User: The target is a lambda repressor-like predicted transcriptional regulator from Microbacterium.
Target sequence: MDHSLAKLTADKVAASILRAGRSKASVASAAGIPNSTFGRKIDGHVEFTLGELLRVARAVGVSPSEYVPAEFVEAKAA
Starting antibody, heavy-chain variable domain then light-chain variable domain: VH: QVQLQESGPGLVKPSQTLSLTCTVSAYSISSDYEWNWIRQHPGKGLEWIGYIDYEGYTDYNPSLKSRVTISRDTSKNQFSLKLSSVTAADTAVYYCARLGARNYFDSWGQGTTLTVSS VL: DIQMTQSPSSLSASVGDRVTITCRASQNVEDSVAWYQQKPGKVPKPLIYSASSLESGVPSRFSGSGSGTDFTLTISSLQPEDVATYFCHQNLSSHTTFGAGTKLELK

Structure prediction before any mutation:
């Protein structure tokens, strides 16, 4: 497993939580993720699953596309 | 509804290894959440022992860590506790419990009494 | 590890009394606190999660409050079936911890 993707995603999630003025624990609870699990994943040591990223994005109120490399985002409609 | 059931010996001699198994039904232990062991000494409060999570990660109470191993058998939907070098101080009711999505123990087994006696 | 200091260790109260049990965390646990009821000879039963959210099926006379370090479980009007030991529990850290318990008896 390439740590660069796990770390990229973890850093984006952490930044979104901070920008929203939320705590890590409040986001974990709203996303239905145990606090100890969330802690390991937000530190970038273990990857979030795609389902977890969707739930986290909803809990924070951001697009899940913010958590992935730009090439995963649909092309803008003309 | 998820159900948890402990099984194991009721009596263990000092210095032996305690081995308990929790059988889980109506929910897969490899799907989500943390699968915990908690004990309660006679007339006392609750003491968290440790967990194994849905990915197989374990963490343990530091006061017990040197003597504790938690493992799982996903084909039987079971997780187990081994506690080595037991003494009378390990006499307790042992519970298995699920730490669920809202970060509390939402499902508990019935408990099994372990007595350590010569 | 985070210590949960629960008080009182025991209390007696009459039917209809308002009962208050407290827990203090040794450091900020946000709202990651749950409360459990354990009747004699029974397994613990969840009452409150996330400091103030009532578990399904729990009577509305039970409530929880607090955030940070100070938490309270309240029974607005004590009933005979509320005789039990009550435990608080924090799960902000990976090493979850319980308060020592409060034994509630009828006068």
């Amino acid at each position: 497993m390439d740590h660069s993707l796990a770390k990229l995603t973890a850093d984006k999630v952490a930044a979104s939580i901070l920008r929203a003025g939320r705590s890590k624990a409040s986001v974990a609870s709203a996303a239905g993720i145990p606090n100890s699990t969330f802690g390991r994943k937000i530190d970038g040591h273990v990857e979030f699953t795609l389902g977890e990223l969707l739930r986290v994005a909803r809990a924070v109120g951001v697009s899940p596309s913010e958590y992935v490399p730009a090439e995963f985002v649909e092309a803008k409609a003309a | 509804q998820v159900q948890l059931q402990e099984s194991g010996p009721g009596l263990v001699k000092p210095s032996q290894t305690l081995s308990l198994t929790c059988t889980v039904s109506a929910y897969s232990i490899s799907s989500d959440y943390e699968w915990n062991w908690i004990r309660q000494h006679p007339g006392k409060g609750l003491e968290w022992i440790g967990y194994i999570d849905y990915e197989g990660y374990t963490d343990y109470n530091p006061s017990l860590k040197s003597r504790v191993t938690i493992s799982r058998d996903t084909s039987k939907n079971q997780f187990s506790l081994k506690l080595s070098s037991v003494t009378a101080a390990d006499t307790a009711v042992y519970y298995c419990a699920r730490l669920g999505a809202r970060n509390y123990f939402d499902s508990w087994g019935q408990g099994t009494t372990l007595t350590v006696s010569s | 590890d985070i210590q949960m200091t629960q008080s009182p260790s025991s209390l007696s109260a009459s039917v209809g009394d308002r009962v208050t049990i407290t827990c203090r965390a040794s450091q900020n646990v946000e709202d990651s606190v749950a409360w459990y009821q354990q009747k004699p000879g029974k397994v613990p039963k969840p009452l409150i999660y996330s400091a103030s959210s009532l578990e399904s099926g729990v009577p509305s006379r039970f409530s929880g409050s607090g955030s940070g370090t100070d938490f309270t479980l309240t029974i607005s009007s004590l009933q005979p079936e509320d005789v039990a030991t009550y435990f608080c529990h924090q799960n902000l850290s990976s090493h979850t911890t319980f308060g020592a318990g409060t034994k509630l008896e009828l006068k």
No laboratory measurements are used here: the structures and the effects on binding are all computed predictions, and whether any of these designs really binds is unknown.

Residues are counted straight along each chain. The first mutant puts asparagine in place of heavy-chain Asp59, in CDR-H2. Does this swap impair binding to the target?

Advisor: No, predicted binding improves, so this mutant becomes the incumbent and Asn59 is carried forward. The contacts don't explain why. Asp59 has no steady partner on the target, and Asn59 only grazes the target's Ser36. Elsewhere, heavy-chain Glu34 even loses a hydrogen bond to that same serine. What the swap certainly does is remove a negative charge while keeping a polar side chain of similar size.

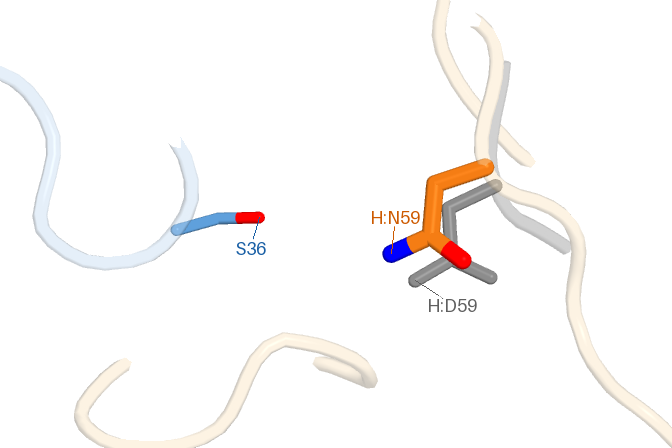
Asparagine in place of heavy-chain Asp59, near target Ser36; the old side chain is gray, the new one orange and the target's residues blue. Dashes in these pictures mark polar contacts in a single prediction; a bond that most other predictions lack is treated as absent in the text.

User: Next, serine in place of heavy-chain Ala101, in CDR-H3. Could you say whether this is a favourable change for binding the target?

Advisor: It is predicted to be neutral, neither favourable nor harmful, and the incumbent keeps Ala101. The alanine rests against the target's Gly32, and the serine does the same. Serine is only slightly larger and adds a hydroxyl group, which finds no new partner in the model. With the contact unchanged, a level result is unsurprising.

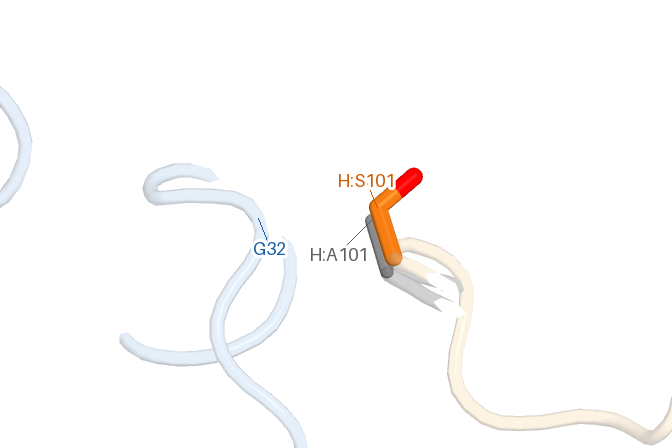
Serine in place of heavy-chain Ala101, beside target Gly32.

User: Take glutamate in place of heavy-chain Ser31, in CDR-H1. Does it weaken or strengthen binding to the target?

Advisor: Neither; predicted binding holds steady, and Ser31 stays in the incumbent. The serine has no steady contact with the target, and the longer, negatively charged glutamate doesn't find one either. The position seems to lie outside the working part of the interface, so a new charge there has little to act on.

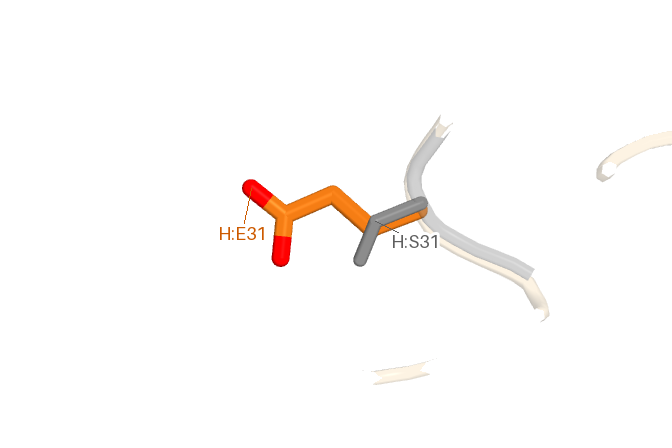
Glutamate in place of heavy-chain Ser31, with no target residue close enough to be drawn.

User: On the light chain, glutamine replaces Glu30, in CDR-L1. Does this swap impair binding?

Advisor: Yes, binding is predicted to be impaired, so the incumbent keeps Glu30. The glutamate hydrogen-bonds to the target's Ser23, in a loop. Glutamine is about the same size and still polar, but it has no charge, and in the model it makes only slight contact with Ser23 and Ala25. The likely reason is the lost hydrogen bond, which suggests that the carboxylate matters here as well as the length.

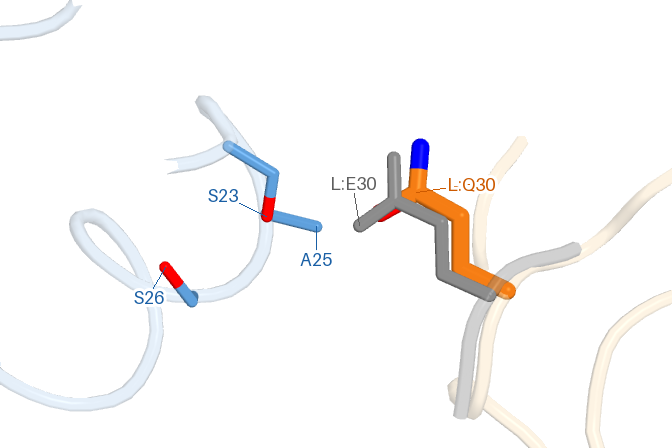
Glutamine in place of light-chain Glu30, near target Ser23, Ala25 and Ser26.

User: The next mutant has two swaps: glutamine in place of heavy-chain Asn103, in CDR-H3, and threonine in place of light-chain Ser94, in CDR-L3. Could you say whether the pair is favourable?

Advisor: Yes, favourable by a large margin in the predictions. Both swaps join Asn59 in the new incumbent. Asn103 already packs on the target's Pro34 and Asn35 and hydrogen-bonds to Asn35, both side chain and backbone. Gln103 keeps all of that and adds hydrogen bonds to Ser29 and to the backbone of Ile33. Glutamine has the same amide group on a longer side chain, which plausibly accounts for the extra reach. Light-chain residue 94 makes only a glancing contact with Ser36 before and after. Heavy-chain Tyr57 also gains packing on Val46. The contacts point towards Gln103, but the swaps are tried together, so the gain can't be assigned to either one.

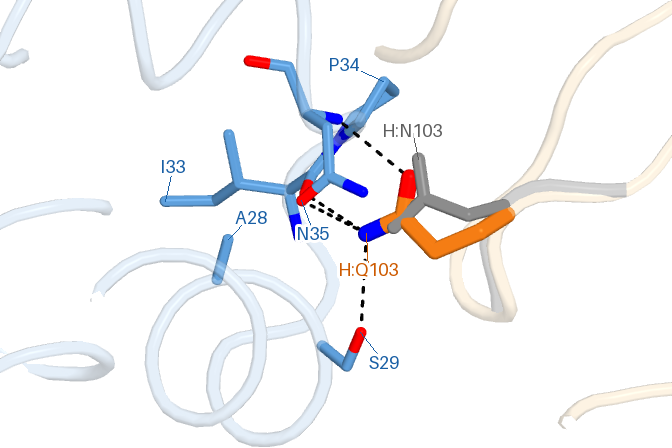
Glutamine in place of heavy-chain Asn103, among target Ala28, Ser29, Ile33, Pro34 and Asn35.

User: Now aspartate in place of heavy-chain Glu34, in CDR-H1. Does it weaken or strengthen binding to the target?

Advisor: It weakens it greatly, according to the predictions, and Glu34 remains. In the incumbent, Glu34 packs on the target's Pro34 and hydrogen-bonds to Thr37, through both its side chain and its backbone. With Asp34 the model no longer settles on a trustworthy arrangement, so the new contacts can't be read. Aspartate has the same charge but is shorter, so the inference is that length matters here, not charge alone.

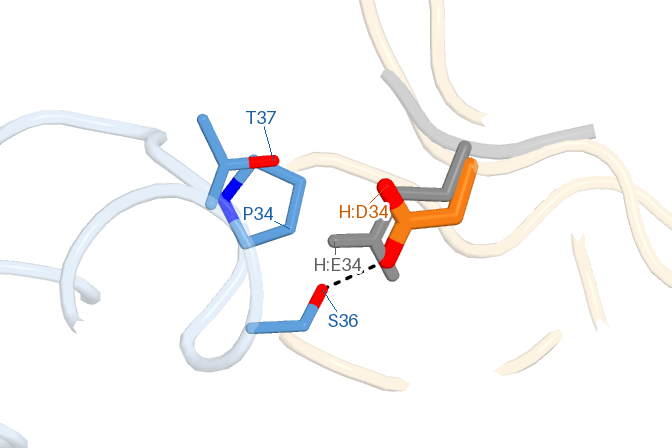
Aspartate in place of heavy-chain Glu34, near target Pro34, Ser36 and Thr37.

User: Back on the light chain, lysine replaces Leu92, in CDR-L3. Does this swap impair binding?

Advisor: No; predicted binding is left intact, though not improved, so Leu92 stays. The leucine makes only light contact with the target's Ala25 and Asn35. The lysine packs more firmly on Ala25, while heavy-chain Tyr33 loses its packing on Pro34. Lysine brings a positive charge but finds no acidic partner in the model, which fits the lack of any gain.

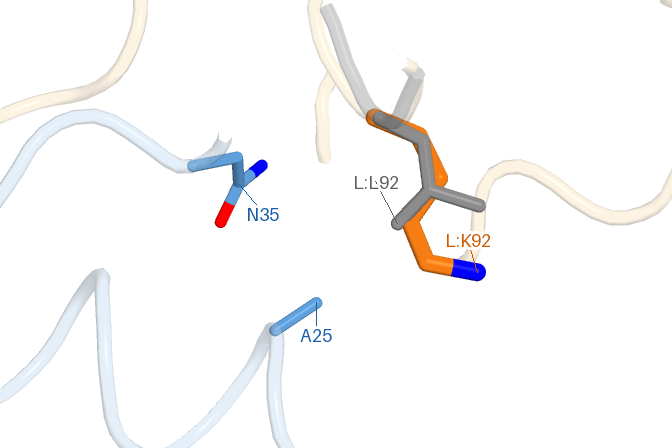
Lysine in place of light-chain Leu92, near target Ala25 and Asn35.

User: Another pair: tryptophan in place of heavy-chain Gln103 and leucine in place of light-chain Asn91, in CDR-L3. Could you say whether this is a favourable change?

Advisor: No, it is predicted to be strongly unfavourable, and the incumbent is unchanged. Before the swaps, Gln103 bonds to Ser29, Asn35 and the backbone of Ile33, while Asn91 hydrogen-bonds to Asn35 through its own backbone. Afterwards the model gives no reliable placement for either new residue. Tryptophan is much bulkier and has no amide to replace glutamine's, which may be part of the trouble. Still, the two swaps can't be separated here.

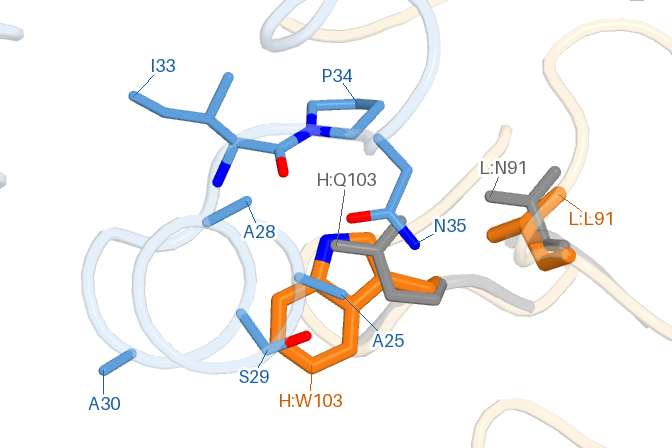
Tryptophan in place of heavy-chain Gln103 and leucine in place of light-chain Asn91, laid onto the earlier design's pose, with target Ala25, Ala28, Ser29, Ala30, Ile33, Pro34 and Asn35.

User: In CDR-H2, glutamate replaces heavy-chain Asp53. Does it weaken or strengthen binding to the target?

Advisor: Neither; it is steady in the predictions, and Asp53 stays. Aspartate forms a salt bridge with the target's Arg40, on a helix, and the longer glutamate forms it too. Around it, Tyr54 gains packing on Thr37 and Tyr33 loses its packing on Pro34. The shared negative charge probably explains the level result: either acid can pair with the arginine.

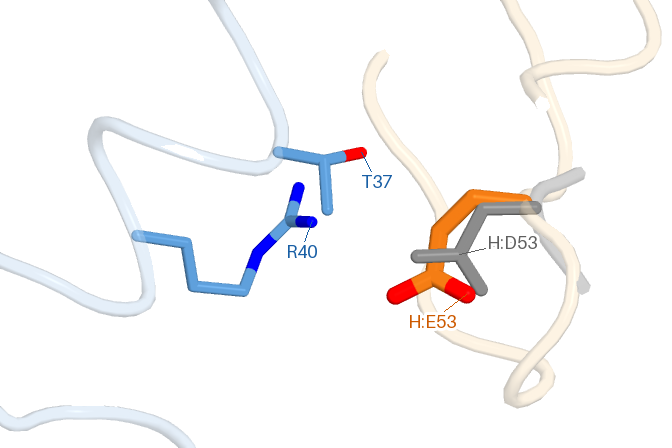
Glutamate in place of heavy-chain Asp53, near target Thr37 and Arg40.

User: Light-chain Glu30 again, this time with methionine in its place. Does this swap impair binding?

Advisor: Yes, predicted binding is impaired, and the incumbent keeps Glu30. Methionine packs on the target's Ser23 but can't replace the glutamate's hydrogen bond to it. Heavy-chain Tyr33 also loses its packing on Pro34. As with glutamine, the likely cost is the lost bond: touching the serine with a greasy side chain doesn't seem to make up for it.

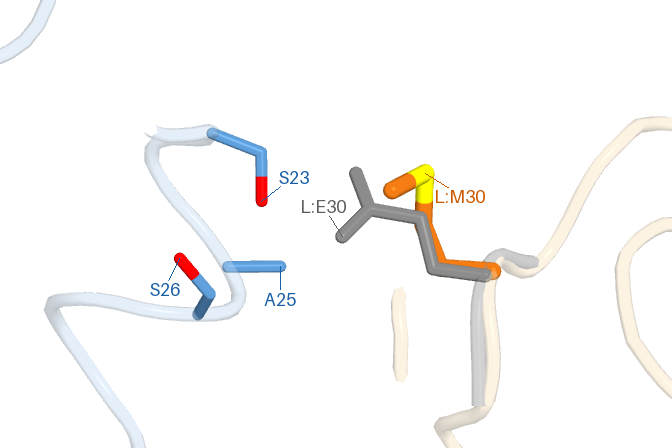
Methionine in place of light-chain Glu30, near target Ser23, Ala25 and Ser26.

User: Next, leucine in place of heavy-chain Tyr57, in CDR-H2, together with asparagine in place of Gln103. Could you say whether the pair is favourable?

Advisor: No, the predictions make it strongly unfavourable, and both original residues stay. Leu57 still packs on the target's Arg40 and Val46, as the tyrosine does. Asn103 keeps its packing on Pro34 and Asn35 and its bond to the backbone of Asn35, but the bonds to Ser29, to the Asn35 side chain and to the backbone of Ile33 are gone. The visible losses therefore sit at position 103, where the shorter side chain seems to reach less. Losing the tyrosine's aromatic ring could also contribute, and this mutant doesn't separate the two.

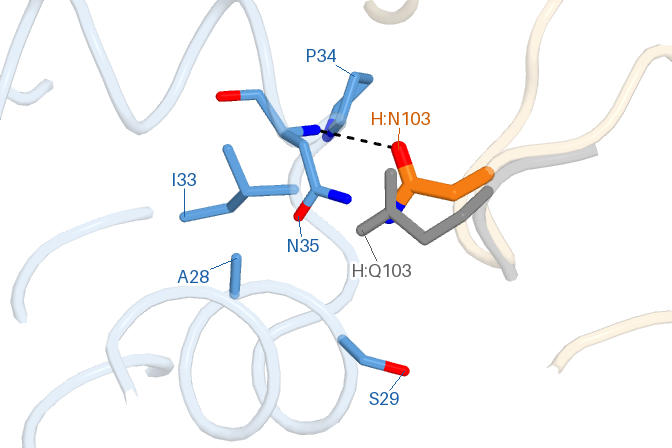
Asparagine in place of heavy-chain Gln103, among target Ala28, Ser29, Ile33, Pro34 and Asn35.

User: Tryptophan replaces heavy-chain Tyr51, in CDR-H2, and isoleucine replaces light-chain Leu92. Does this pair weaken or strengthen binding to the target?

Advisor: It weakens it greatly in the predictions, so neither swap is kept. Tyr51 packs on the target's Ser36 and hydrogen-bonds to both Ser36 and Arg40. Trp51 keeps the packing but loses both bonds. There are gains elsewhere: Ile92 forms a hydrogen bond to Asn35 through its backbone, and heavy-chain Glu34 bonds to Ser36. Tyr33, however, loses Pro34. The loss of tyrosine's hydroxyl is a plausible cause, though the paired swap leaves some doubt.

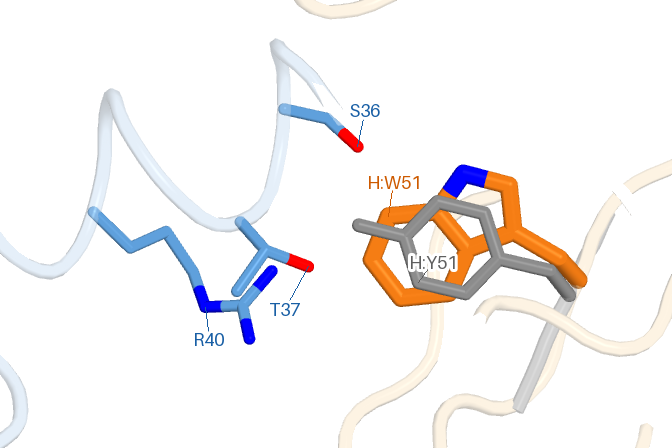
Tryptophan in place of heavy-chain Tyr51, near target Ser36, Thr37 and Arg40.

User: Here glycine replaces heavy-chain Asp32, in CDR-H1, and aspartate replaces light-chain Glu30. Does this pair impair binding?

Advisor: Yes, binding is predicted to be impaired, and the incumbent stands. Asp32 forms a salt bridge with the target's Arg55, which glycine, having no side chain, can't make. Asp30 keeps the charge of Glu30 but is shorter, and it only brushes Ser23 and Ala25 instead of bonding to Ser23. Tyr54 gains packing on Thr37 while Tyr33 loses Pro34. Two polar contacts disappear at once, so the share owed to each is unknown.

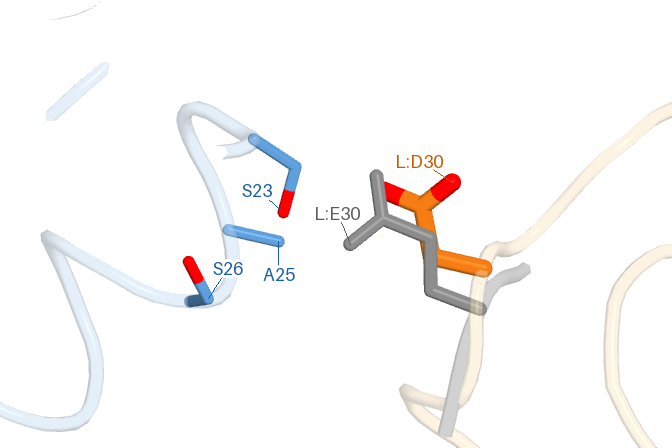
Aspartate in place of light-chain Glu30, near target Ser23, Ala25 and Ser26.

User: Tyrosine in place of heavy-chain Glu34 comes with glutamate in place of Tyr51. Could you say whether this is favourable?

Advisor: No, it is strongly unfavourable in the predictions, and both residues stay as they were. The pair removes Glu34's contacts with Pro34 and Thr37 and Tyr51's contacts with Ser36 and Arg40. The model then finds no dependable arrangement for the new side chains. Each position receives a side chain of very different size and charge, which may be more than the site can absorb, but the damage can't be divided between them.

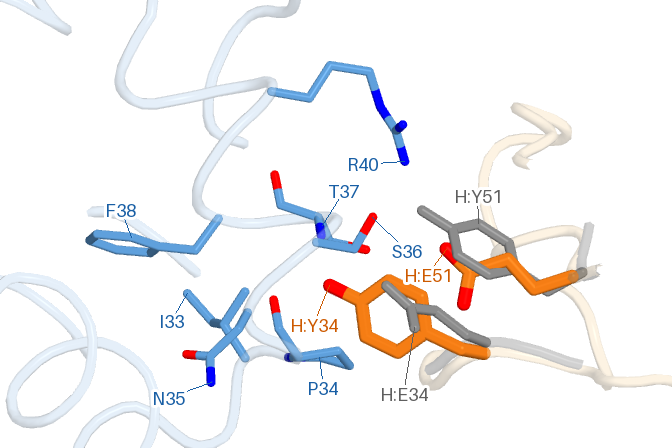
Tyrosine in place of heavy-chain Glu34 and glutamate in place of Tyr51, laid onto the earlier design's pose, with target Ile33, Pro34, Asn35, Ser36, Thr37, Phe38 and Arg40.

User: Aspartate now replaces heavy-chain Tyr33, in CDR-H1, and arginine replaces Ala101. Does this pair weaken or strengthen binding to the target?

Advisor: Neither; predicted binding is about level, and the incumbent keeps Tyr33 and Ala101. Tyr33 packs on the target's Pro34, while Asp33 hardly meets it. Arg101 still packs on Gly32, as alanine does. Tyr54 gains packing on Thr37, and light-chain Ser32 loses its hydrogen bond to Asn35. The simplest reading is that the Tyr33 packing contributes little, although one swap could be masking the other.

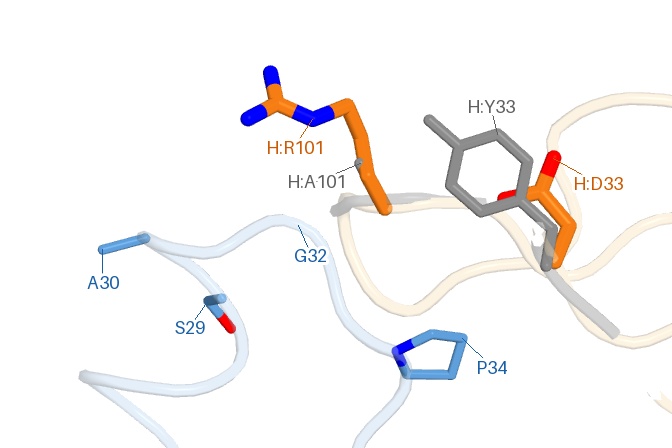
Aspartate in place of heavy-chain Tyr33 and arginine in place of Ala101, near target Ser29, Ala30, Gly32 and Pro34.

User: Glycine replaces heavy-chain Arg102, in CDR-H3. Does this swap impair binding?

Advisor: No, binding is predicted to be left intact, with no gain, so Arg102 stays. Neither the arginine nor the glycine has a steady contact with the target. The one change nearby is that heavy-chain Asp32 now lies close to the target's Glu52, which has the same charge. That is mildly unwelcome in principle, but it doesn't show in the outcome.

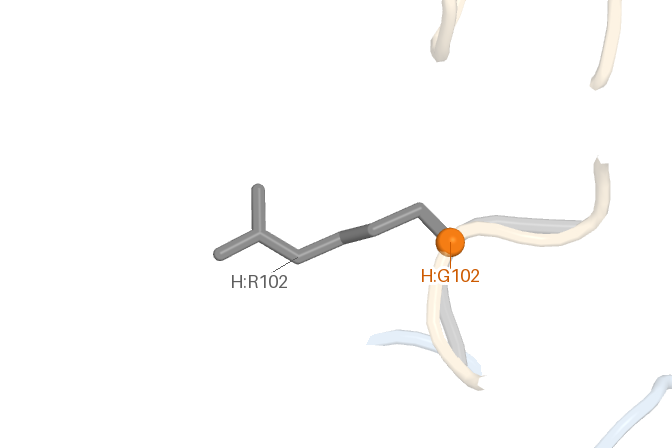
Glycine in place of heavy-chain Arg102, with no target residue close enough to be drawn.

User: And threonine in place of heavy-chain Gln103, on its own. Could you say whether it is a favourable change?

Advisor: No, the predictions call it strongly unfavourable, and Gln103 stays. Glutamine's bonds to Ser29, Asn35 and the backbone of Ile33 have no readable replacement, because the model doesn't commit to a pose with Thr103. Threonine is shorter and lacks the amide, so it probably can't span the same set of partners. No other swap is involved, so this loss does belong to position 103.

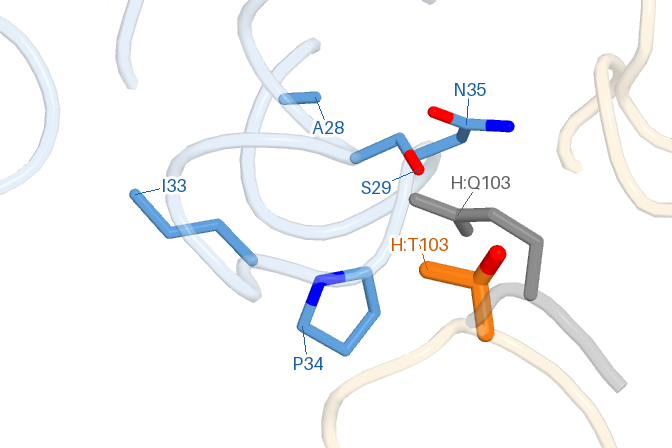
Threonine in place of heavy-chain Gln103, among target Ala28, Ser29, Ile33, Pro34 and Asn35.

User: Which design stands at the end?

Advisor: The best is the incumbent with three swaps from the start: heavy-chain Asn59 and Gln103, and light-chain Thr94. It is predicted to bind far better than the starting antibody, and its modelled interface is a confident one.
Final design, heavy chain then light chain: VH: QVQLQESGPGLVKPSQTLSLTCTVSAYSISSDYEWNWIRQHPGKGLEWIGYIDYEGYTNYNPSLKSRVTISRDTSKNQFSLKLSSVTAADTAVYYCARLGARQYFDSWGQGTTLTVSS VL: DIQMTQSPSSLSASVGDRVTITCRASQNVEDSVAWYQQKPGKVPKPLIYSASSLESGVPSRFSGSGSGTDFTLTISSLQPEDVATYFCHQNLSTHTTFGAGTKLELK

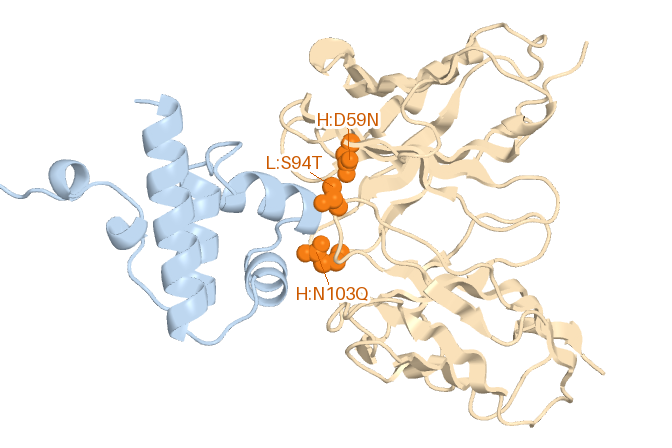
The whole final complex, with the target in pale blue, the binder in pale orange and the side chains that differ from the start as orange spheres.

User: What does this target want from a binder?

Advisor: The predictions favor a polar, well-fitted grip on the stretch from Ser29 to Lys41, with acids placed against its basic residues.

In CDR-H3, position 103 wants a long side chain with an amide. Glutamine reaches Ser29, Ile33 and Asn35 together. Threonine alone is far worse, and asparagine and tryptophan fare badly too, though each arrives with a second swap. In CDR-H1, position 34 wants glutamate: even aspartate, with the same charge, is predicted to cost a great deal. In CDR-H2, Tyr51 looks important for its bonds to Ser36 and Arg40. Tryptophan and glutamate both accompany large losses there, but never alone.

On the light chain, Glu30 is best left alone. Glutamine and methionine each weaken predicted binding, and aspartate does no better in its pair; all three lose the bond to Ser23.

For the basic residues, an acid at heavy-chain position 53 suits Arg40, and aspartate and glutamate serve equally. Glu55 pairs with Lys41 and Asp32 with Arg55; the first is never tested and the second only in company, so keeping both is a cautious choice.

Some positions are forgiving. Heavy-chain Ser31, Ala101 and Arg102 and light-chain Leu92 all accept single swaps without a predicted change, so they offer room for other needs but little hope of gain from the swaps tried. Asn59 is a reminder that a helpful swap may lack a visible reason.

What to avoid, then, is shortening or bulking up the side chains that hold several partners at once, and trading a hydrogen bond for greasy contact at Ser23.